A proline set in a surface loop, just beyond an acidic helix, is the landmark of this site on ferredoxin from Synechococcales. The design to be fitted against it is a 90-residue minibinder.

Target: MGGELRERGVYVDEVTCIGCKNCAHVAPNTFTIEQEHGRSRAFSQNGDDEAVIQEAIDTCPVDCIHWVPYDELKQLEEKGSINKSAP

Starting binder: PHVHHVSLKEFVEALEKSGLSEEQLREAKEAEAEMIEALKKGKTRLWKRQDFRNKKGNSIKIVFHLFPNGLKITMANKDTGEVYMAELPN

Here is the predicted structure of the unmutated complex.
């Protein structure tokens, strides 16, 4: 029972993120600030409408938030998001 | 990332040193004035984004984000990674 909610998901480049919290303030059911490095992370792909998520993307001054095909999200999650925030 | 937390005065000084043309500076200062006026009028849900390419070809992005508790202004140079951030309380 695969309930596809949308064709694409949202992904945060945690290395580029500056932790300004703009996106988490606009789309609080999608983005959170992770505690270890203070970077934004998408914790849910069905918490906010796409229009709200796009607004959050537009508030990012470093453009670290991207739409990606949903199948790429699964591969990113399999690699571990914390590894992408550590150099 | 290099984030400079600055006063509004220091932000304007950084803006003037960002390599923007005189026209781009005028546009950025106009946006700043508009957002500060919105803050003074008690508006709580407004944002504005400007994307410039400066004289050196660097991408300069400015985001003005008005929240119930104040105005946050961020300027980022995407090519150098340098970021300036000012917060003005309500």
């Amino acid at each position: 029972m695969g309930g596809e909610l949308r064709e694409r998901g949202v992904y945060v480049d945690e290395v580029t993120c500056i932790g300004c919290k703009n996106c988490a303030h606009v789309a609080p059911n999608t983005f959170t600030i992770e505690q270890e490095h203070g970077r934004s992370r998408a914790f849910s792909q069905n918490g906010d409408d796409e229009a709200v998520i796009q607004e959050a993307i537009d508030t990012c001054p470093v453009d670290c938030i991207h739409w990606v095909p949903y199948d790429e999200l699964k591969q990113l999650e399999e690699k571990g998001s914390i590894n992408k925030s550590a150099p | 990332p290099h984030v400079h937390h600055v006063s509004l005065k220091e932000f304007v000084e950084a803006l003037e040193k960002s390599g923007l043309s005189e026209e781009q500076l005028r546009e950025a200062k106009e946006a700043e004035a508009e957002m500060i006026e919105a803050l003074k009028k008690g508006k709580t849900r407004l944002w504005k984004r400007q994307d410039f390419r400066n004289k050196k070809g660097n991408s300069i992005k400015i985001v003005f984000h008005l929240f119930p508790n104040g105005l946050k202004i961020t300027m980022a140079n995407k090519d150098t990674g340098e970021v300036y951030m000012a917060e003005l309380p309500n």

All structures and effects on binding here are computed, not measured, and may be mistaken.

The proline is the target's P61, in a loop with C60, V62 and D63. The preceding helix carries E55, D58 and T59, while another stretch contributes I18 and C20 and leads into a helix bearing N22, H25 and V26. The binder meets this surface mainly with its strands. Each candidate adds mutations to the running best, initially the starting binder, and is compared with it.

## Candidate 1: V63L, T74M

With V63L and T74M, the design ranks far worse. Binder V63 in strand 3 touches the target's T59 and P61, but leucine keeps only T59. In strand 4, methionine extends from P61 to the target's C20 and N22, while binder K72 and M85 lose their hold on C20. The larger side chains may crowd the area around the proline.

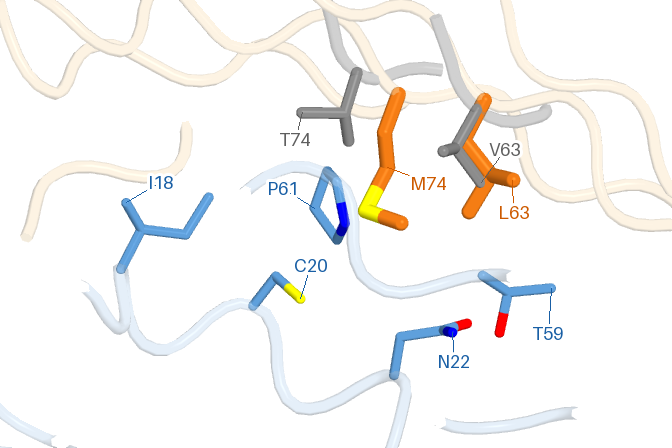
V63L and T74M near target C20, N22, T59 and P61, with old side chains gray, new ones orange and target residues blue. Dashes in these pictures mark polar contacts in a single prediction; the text goes by what most predictions agree on, which may be fewer bonds.

## Candidate 2: K61E, K78Q

The pair K61E and K78Q is predicted to diminish binding sharply. Both binder lysines, one in strand 3 and one in a loop, form salt bridges with the target's D63. Neither replacement keeps a steady contact, and the binder sits differently. Losing positive charge and adding negative charge beside an aspartate is a likely cause.

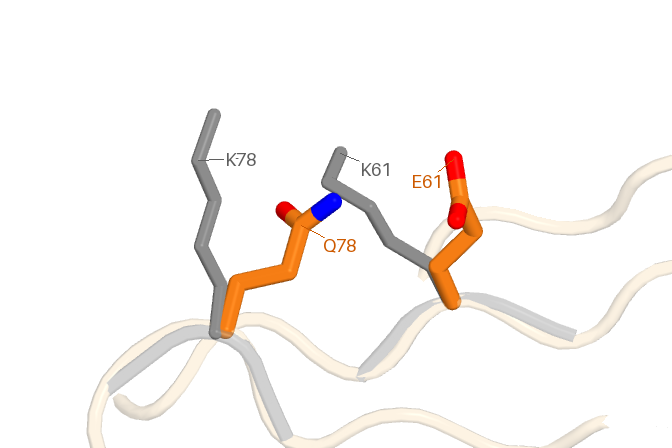
K61E and K78Q, with the old binder laid onto the new pose and no target residue close enough to draw.

## Candidate 3: V3M, W47R

Under V3M and W47R, the modelled interface deteriorates greatly. Methionine in strand 1 keeps the target's I18 and adds C20. In strand 2, tryptophan lies across the target's E55, D58 and T59 and hydrogen-bonds to E55, whereas arginine forms a salt bridge with E55 but loses D58. A charge pair may be a poor substitute for a broad ring, though V3M could also be responsible.

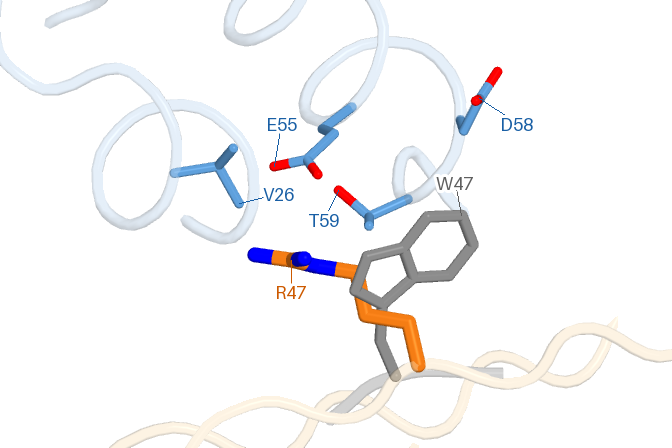
W47R beside target V26, E55, D58 and T59.

## Candidate 4: W47Y, H65I

Combining W47Y with H65I gives a design that ranks worse. Tyrosine still rests against the target's E55 and T59, but lacks tryptophan's hydrogen bond and its contact with D58. In strand 3, isoleucine keeps the target's N22 and loses T59. Both changes seem to thin the coverage of the acidic helix.

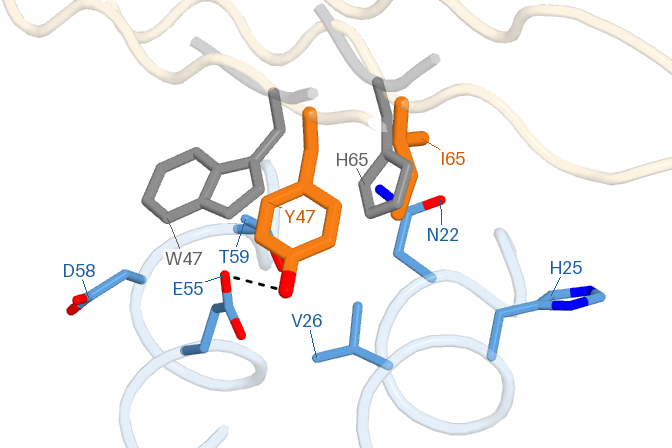
W47Y and H65I near target N22, E55, D58 and T59.

## Candidate 5: W47Y, H65Y

W47Y together with H65Y ranks about the same as the running best, which stays in place. Binder Y47 again loses the hydrogen bond to the target's E55, but Y65 supplies one and touches V26, E55 and T59. Only position 65 differs from the previous candidate, so tyrosine suits it better than isoleucine in this setting, perhaps because its hydroxyl reaches the glutamate.

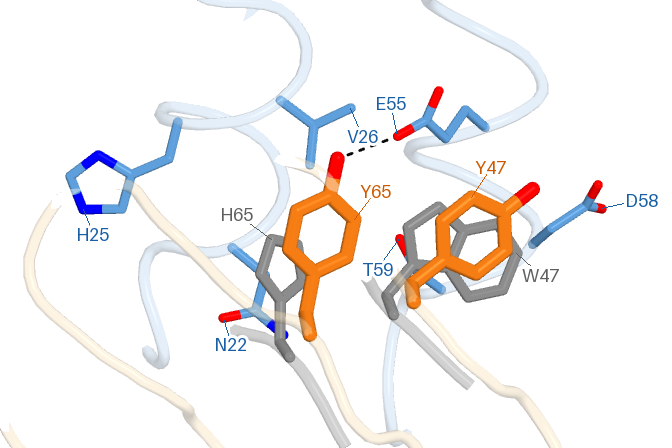
H65Y and W47Y near target V26, E55 and T59.

## Candidate 6: E13K, R49E, S59P

The combination of E13K, R49E and S59P is expected to reduce affinity. Binder positions 13 and 59 have no steady target contact before or after. R49 in strand 2 hydrogen-bonds to the backbone of the target's D58 and C60 and pairs with D63. Glutamate loses all this and puts negative charge near D58. Repulsion is plausible, although a proline in strand 3 could also disturb the sheet.

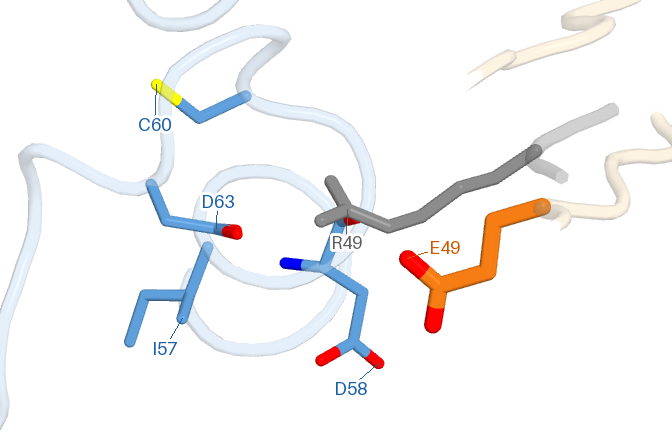
R49E beside target D58, C60 and D63.

## Candidate 7: W47Y, K72R

The design carrying W47Y and K72R ranks worse. This time tyrosine keeps the hydrogen bond to the target's E55, though it still loses D58. Arginine in strand 4 retains lysine's bond to the backbone of the target's C20, lies against that residue and adds a bond to N22. Elsewhere, binder R49 loses its bond to D58 and K61 gains one. These mixed changes do not clearly explain the decline.

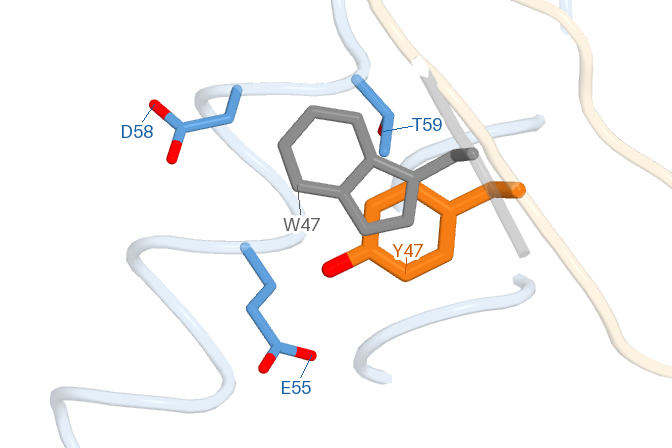
W47Y beside target E55, D58 and T59.

## Candidate 8: T74I, K78L

T74I and K78L are predicted to diminish binding greatly. Isoleucine keeps the target's P61 and adds C20, while leucine trades the salt bridge with D63 for contact with the target's V62. As with methionine, a larger, nonpolar residue at binder position 74 accompanies a steep decline, but this pair alone cannot assign the blame.

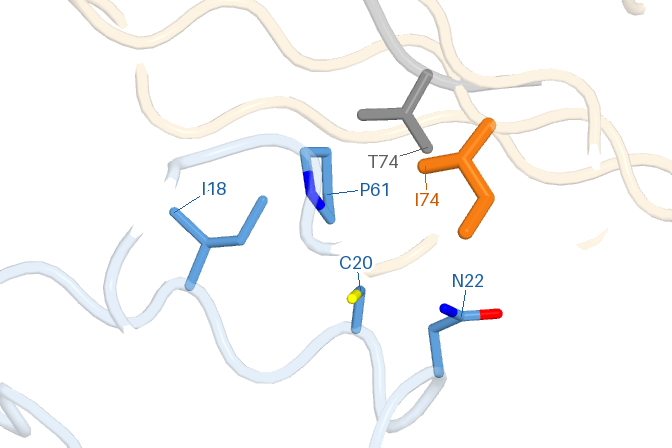
T74I near target I18, C20, N22 and P61.

## Candidate 9: K61S, K78A

After K61S and K78A, the modelled interface deteriorates severely. Serine only grazes the target's P61, alanine has no steady partner, and both lysine bridges to D63 vanish. No acid is introduced here, so simply removing the two long, positive side chains appears costly enough.

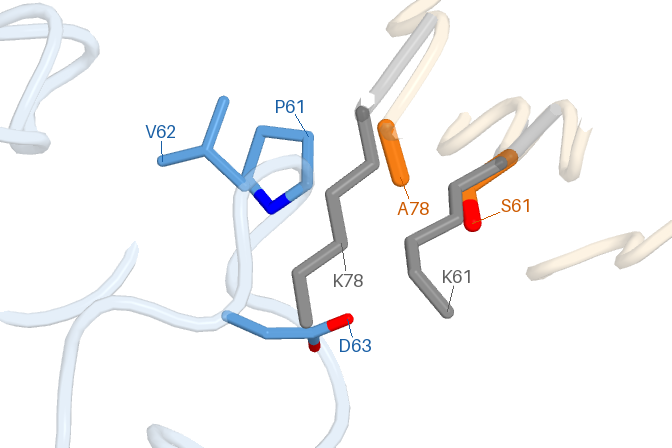
K61S and K78A near target P61, V62 and D63.

## Candidate 10: L39F, K72Q, K78L

With L39F, K72Q and K78L, the design ranks better, and all three mutations enter the running best. Binder position 39, in helix 2, makes no steady target contact. Glutamine preserves the hydrogen bond to the backbone of the target's C20 and also nestles against that residue. Leucine again exchanges D63 for V62, a natural nonpolar partner. The K78 salt bridge is thus dispensable here, which casts suspicion on T74I in candidate 8.

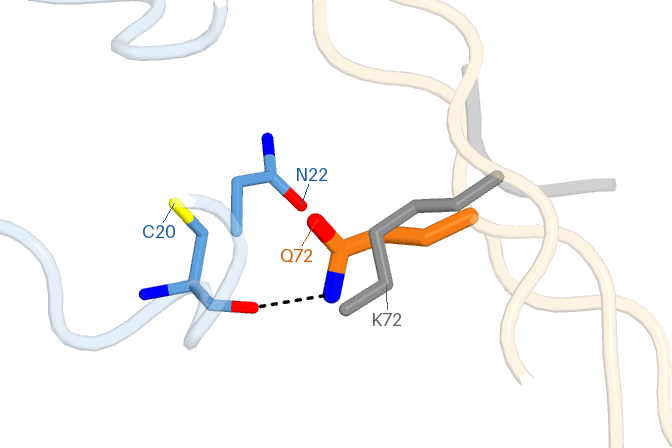
K72Q beside target C20 and N22.

## Candidate 11: D51R, G70Y

Adding D51R and G70Y is expected to enhance affinity, and both are carried forward. Binder D51 in strand 2 has no steady contact in the running best, whereas arginine forms a salt bridge with the target's D63. Position 70 has no steady partner either way. Binder R45 also gains a backbone hydrogen bond to the target's H25, and K61 replaces R49 in bonding to D58. The charge reversal is the likeliest explanation, though it is not tested alone.

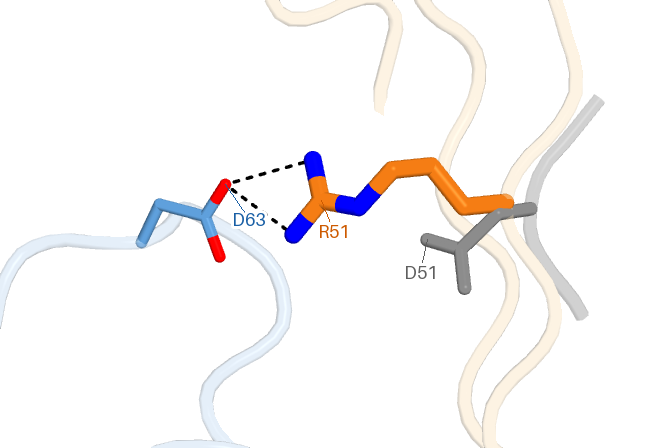
D51R beside target D63.

## Candidate 12: R45E, K61M

The R45E and K61M candidate ranks far worse. Glutamate in strand 2 loses arginine's bond to the backbone of the target's H25. Methionine still touches the target's P61, but cannot reproduce lysine's salt bridge with D63 or its hydrogen bonds to the backbone of D58 and C60. This suggests that lysine's charged tip matters, although R45E may share the cost.

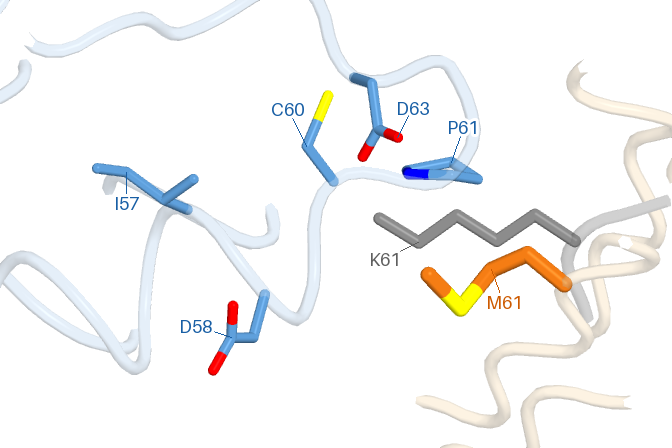
K61M near target D58, C60, P61 and D63.

## Candidate 13: W47F, E87R

W47F and E87R leave the modelled interface about as good as before, and neither is adopted here. Phenylalanine touches the target's V26 in place of tryptophan's E55 and T59. Binder position 87, in strand 5, has no steady contact with either side chain, while M85 regains the target's C20. Position 47 appears able to accept another aromatic ring in this setting.

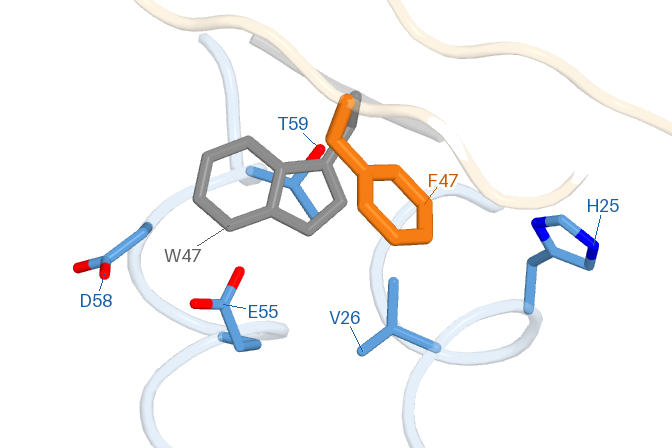
W47F near target V26, E55 and T59.

## Candidate 14: R49I, E87R

R49I with E87R is predicted to boost binding, and the pair joins the running best. By now binder R49 merely rests against the target's D58, with K61 and R51 serving the polar partners nearby. Isoleucine, a branched residue well suited to strands, touches both D58 and T59. R87 remains without a steady contact, and M85 again recovers the target's C20. Since E87R also appears in the previous, neutral candidate, R49I is the more likely source of the gain.

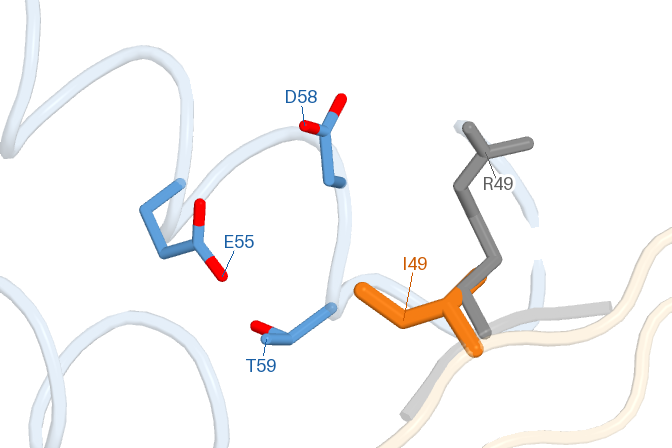
R49I beside target E55, D58 and T59.

## Candidate 15: I49T, K61Y, Q72W

Together, I49T, K61Y and Q72W rank far worse. The prediction cannot place this binder reliably, so its new contacts are unknown. The replaced residues serve much of the site: I49 touches the target's D58 and T59, K61 engages D58, C60, P61 and D63, and Q72 hydrogen-bonds to C20 and N22. Bulky rings probably cannot take over those polar roles.

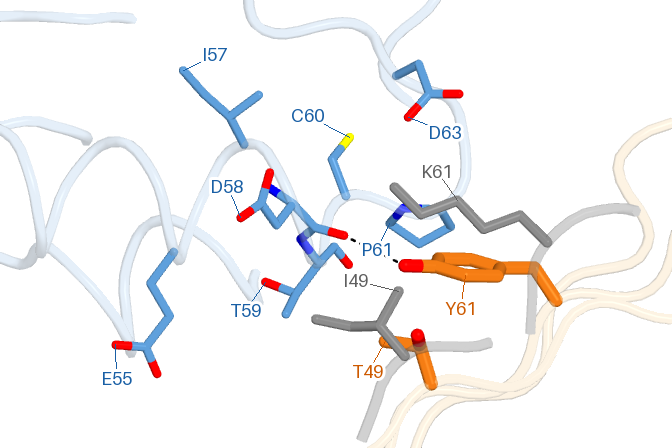
K61Y and I49T with target D58, T59, C60, P61 and D63.

## Candidate 16: K61E, F67A

K61E paired with F67A is expected to reduce affinity drastically. Again, no trustworthy binding arrangement emerges. Glutamate reverses the charge that faces the target's D63, and alanine removes the strand 3 ring that lies against the target's K21 and H25. Either loss could be serious.

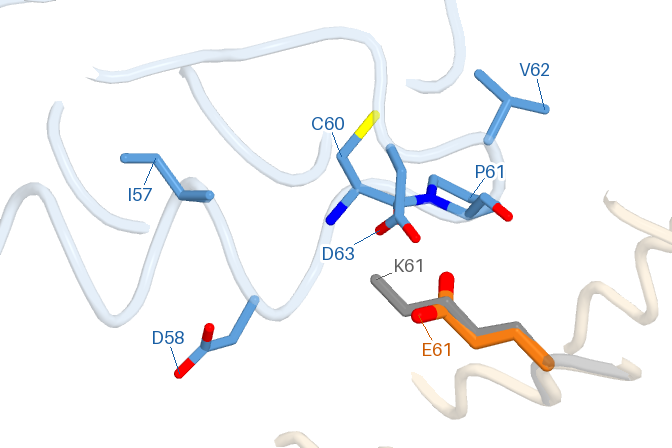
K61E, with the variant laid onto the earlier design's pose, near target D58, C60, P61 and D63.

## Candidate 17: L78A, V83F

The modelled interface deteriorates with L78A and V83F. Alanine gives up leucine's contact with the target's V62. In strand 5, valine only brushes the target's I18 and V62, while phenylalanine presses against both and against P61. The added ring seems either to fit poorly or to fall short of replacing the leucine.

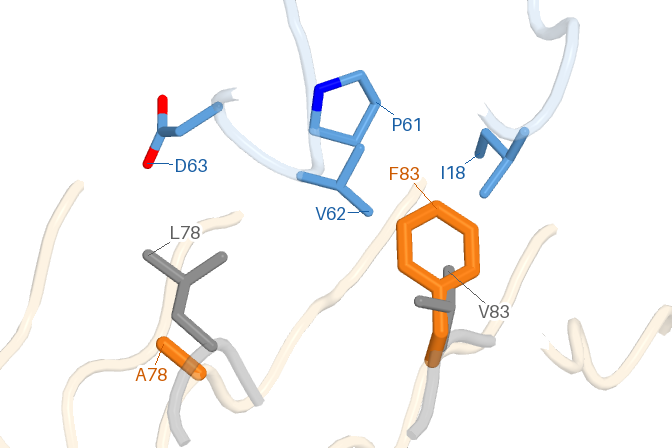
V83F and L78A near target I18, P61 and V62.

## Candidate 18: P1A, A76I

With P1A and A76I, the design ranks worse. The binder's terminal proline sits against the target's T16, I18 and V62, whereas alanine only skims T16 and I18. Isoleucine in strand 4 reaches the target's V62, but binder L78 loses it. The nonpolar patch appears to be less well covered overall.

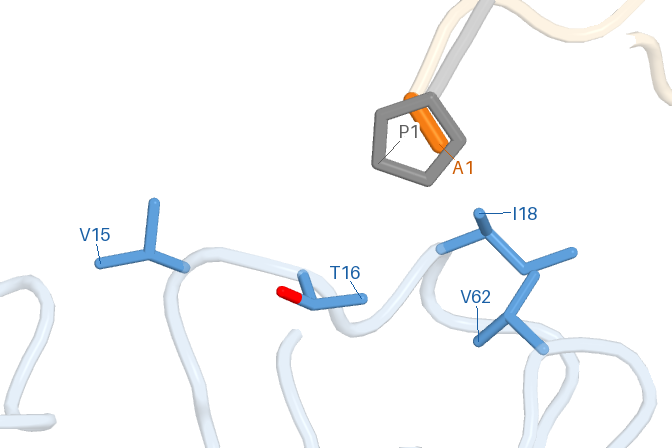
P1A near target T16, I18 and V62.

## What the target asks of a binder

The best design is candidate 14, which carries L39F, R49I, D51R, G70Y, K72Q, K78L and E87R. It ranks far better than the start, and its interface is predicted with confidence.

Final binder: PHVHHVSLKEFVEALEKSGLSEEQLREAKEAEAEMIEAFKKGKTRLWKIQRFRNKKGNSIKIVFHLFPNYLQITMANLDTGEVYMARLPN

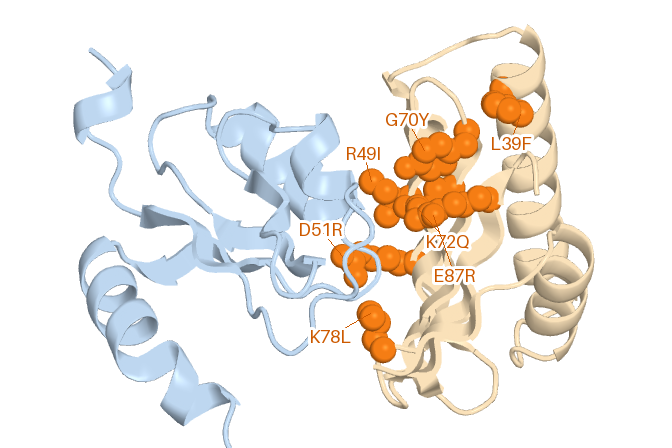
The whole final complex, with the target pale blue, the binder pale orange and side chains that differ from the start as orange spheres.

The predictions favor positive charge facing the target's D63, supplied by binder K61 and R51. K61 also lies against the target's P61 and hydrogen-bonds to the backbone of D58 and C60. Every candidate that replaces it ranks far worse, though always alongside other mutations.

Along the target's E55, D58 and T59, they favor an aromatic ring at binder position 47, with tryptophan retained, and isoleucine at 49 once the neighboring polar partners are served. The modest side chains of binder V63 and T74 suit the target's T59 and P61. The nonpolar patch around the target's I18 and V62 is covered by binder P1, V3 and L78.

On the other flank, binder Q72 hydrogen-bonds to the target's C20 and N22, and M85 touches C20. Binder R45, H65 and F67 gather around the target's H25 with hydrogen bonds and ring contacts. F39, Y70 and R87 make no steady target contact, and their value is unresolved.

The predictions argue against acids at binder positions 45, 49 and 61, extra bulk around the target's proline, and trimming P1, F67 or L78 to alanine. Because the mutations come in groups, these warnings are inferences, and an added contact does not by itself signal a better design.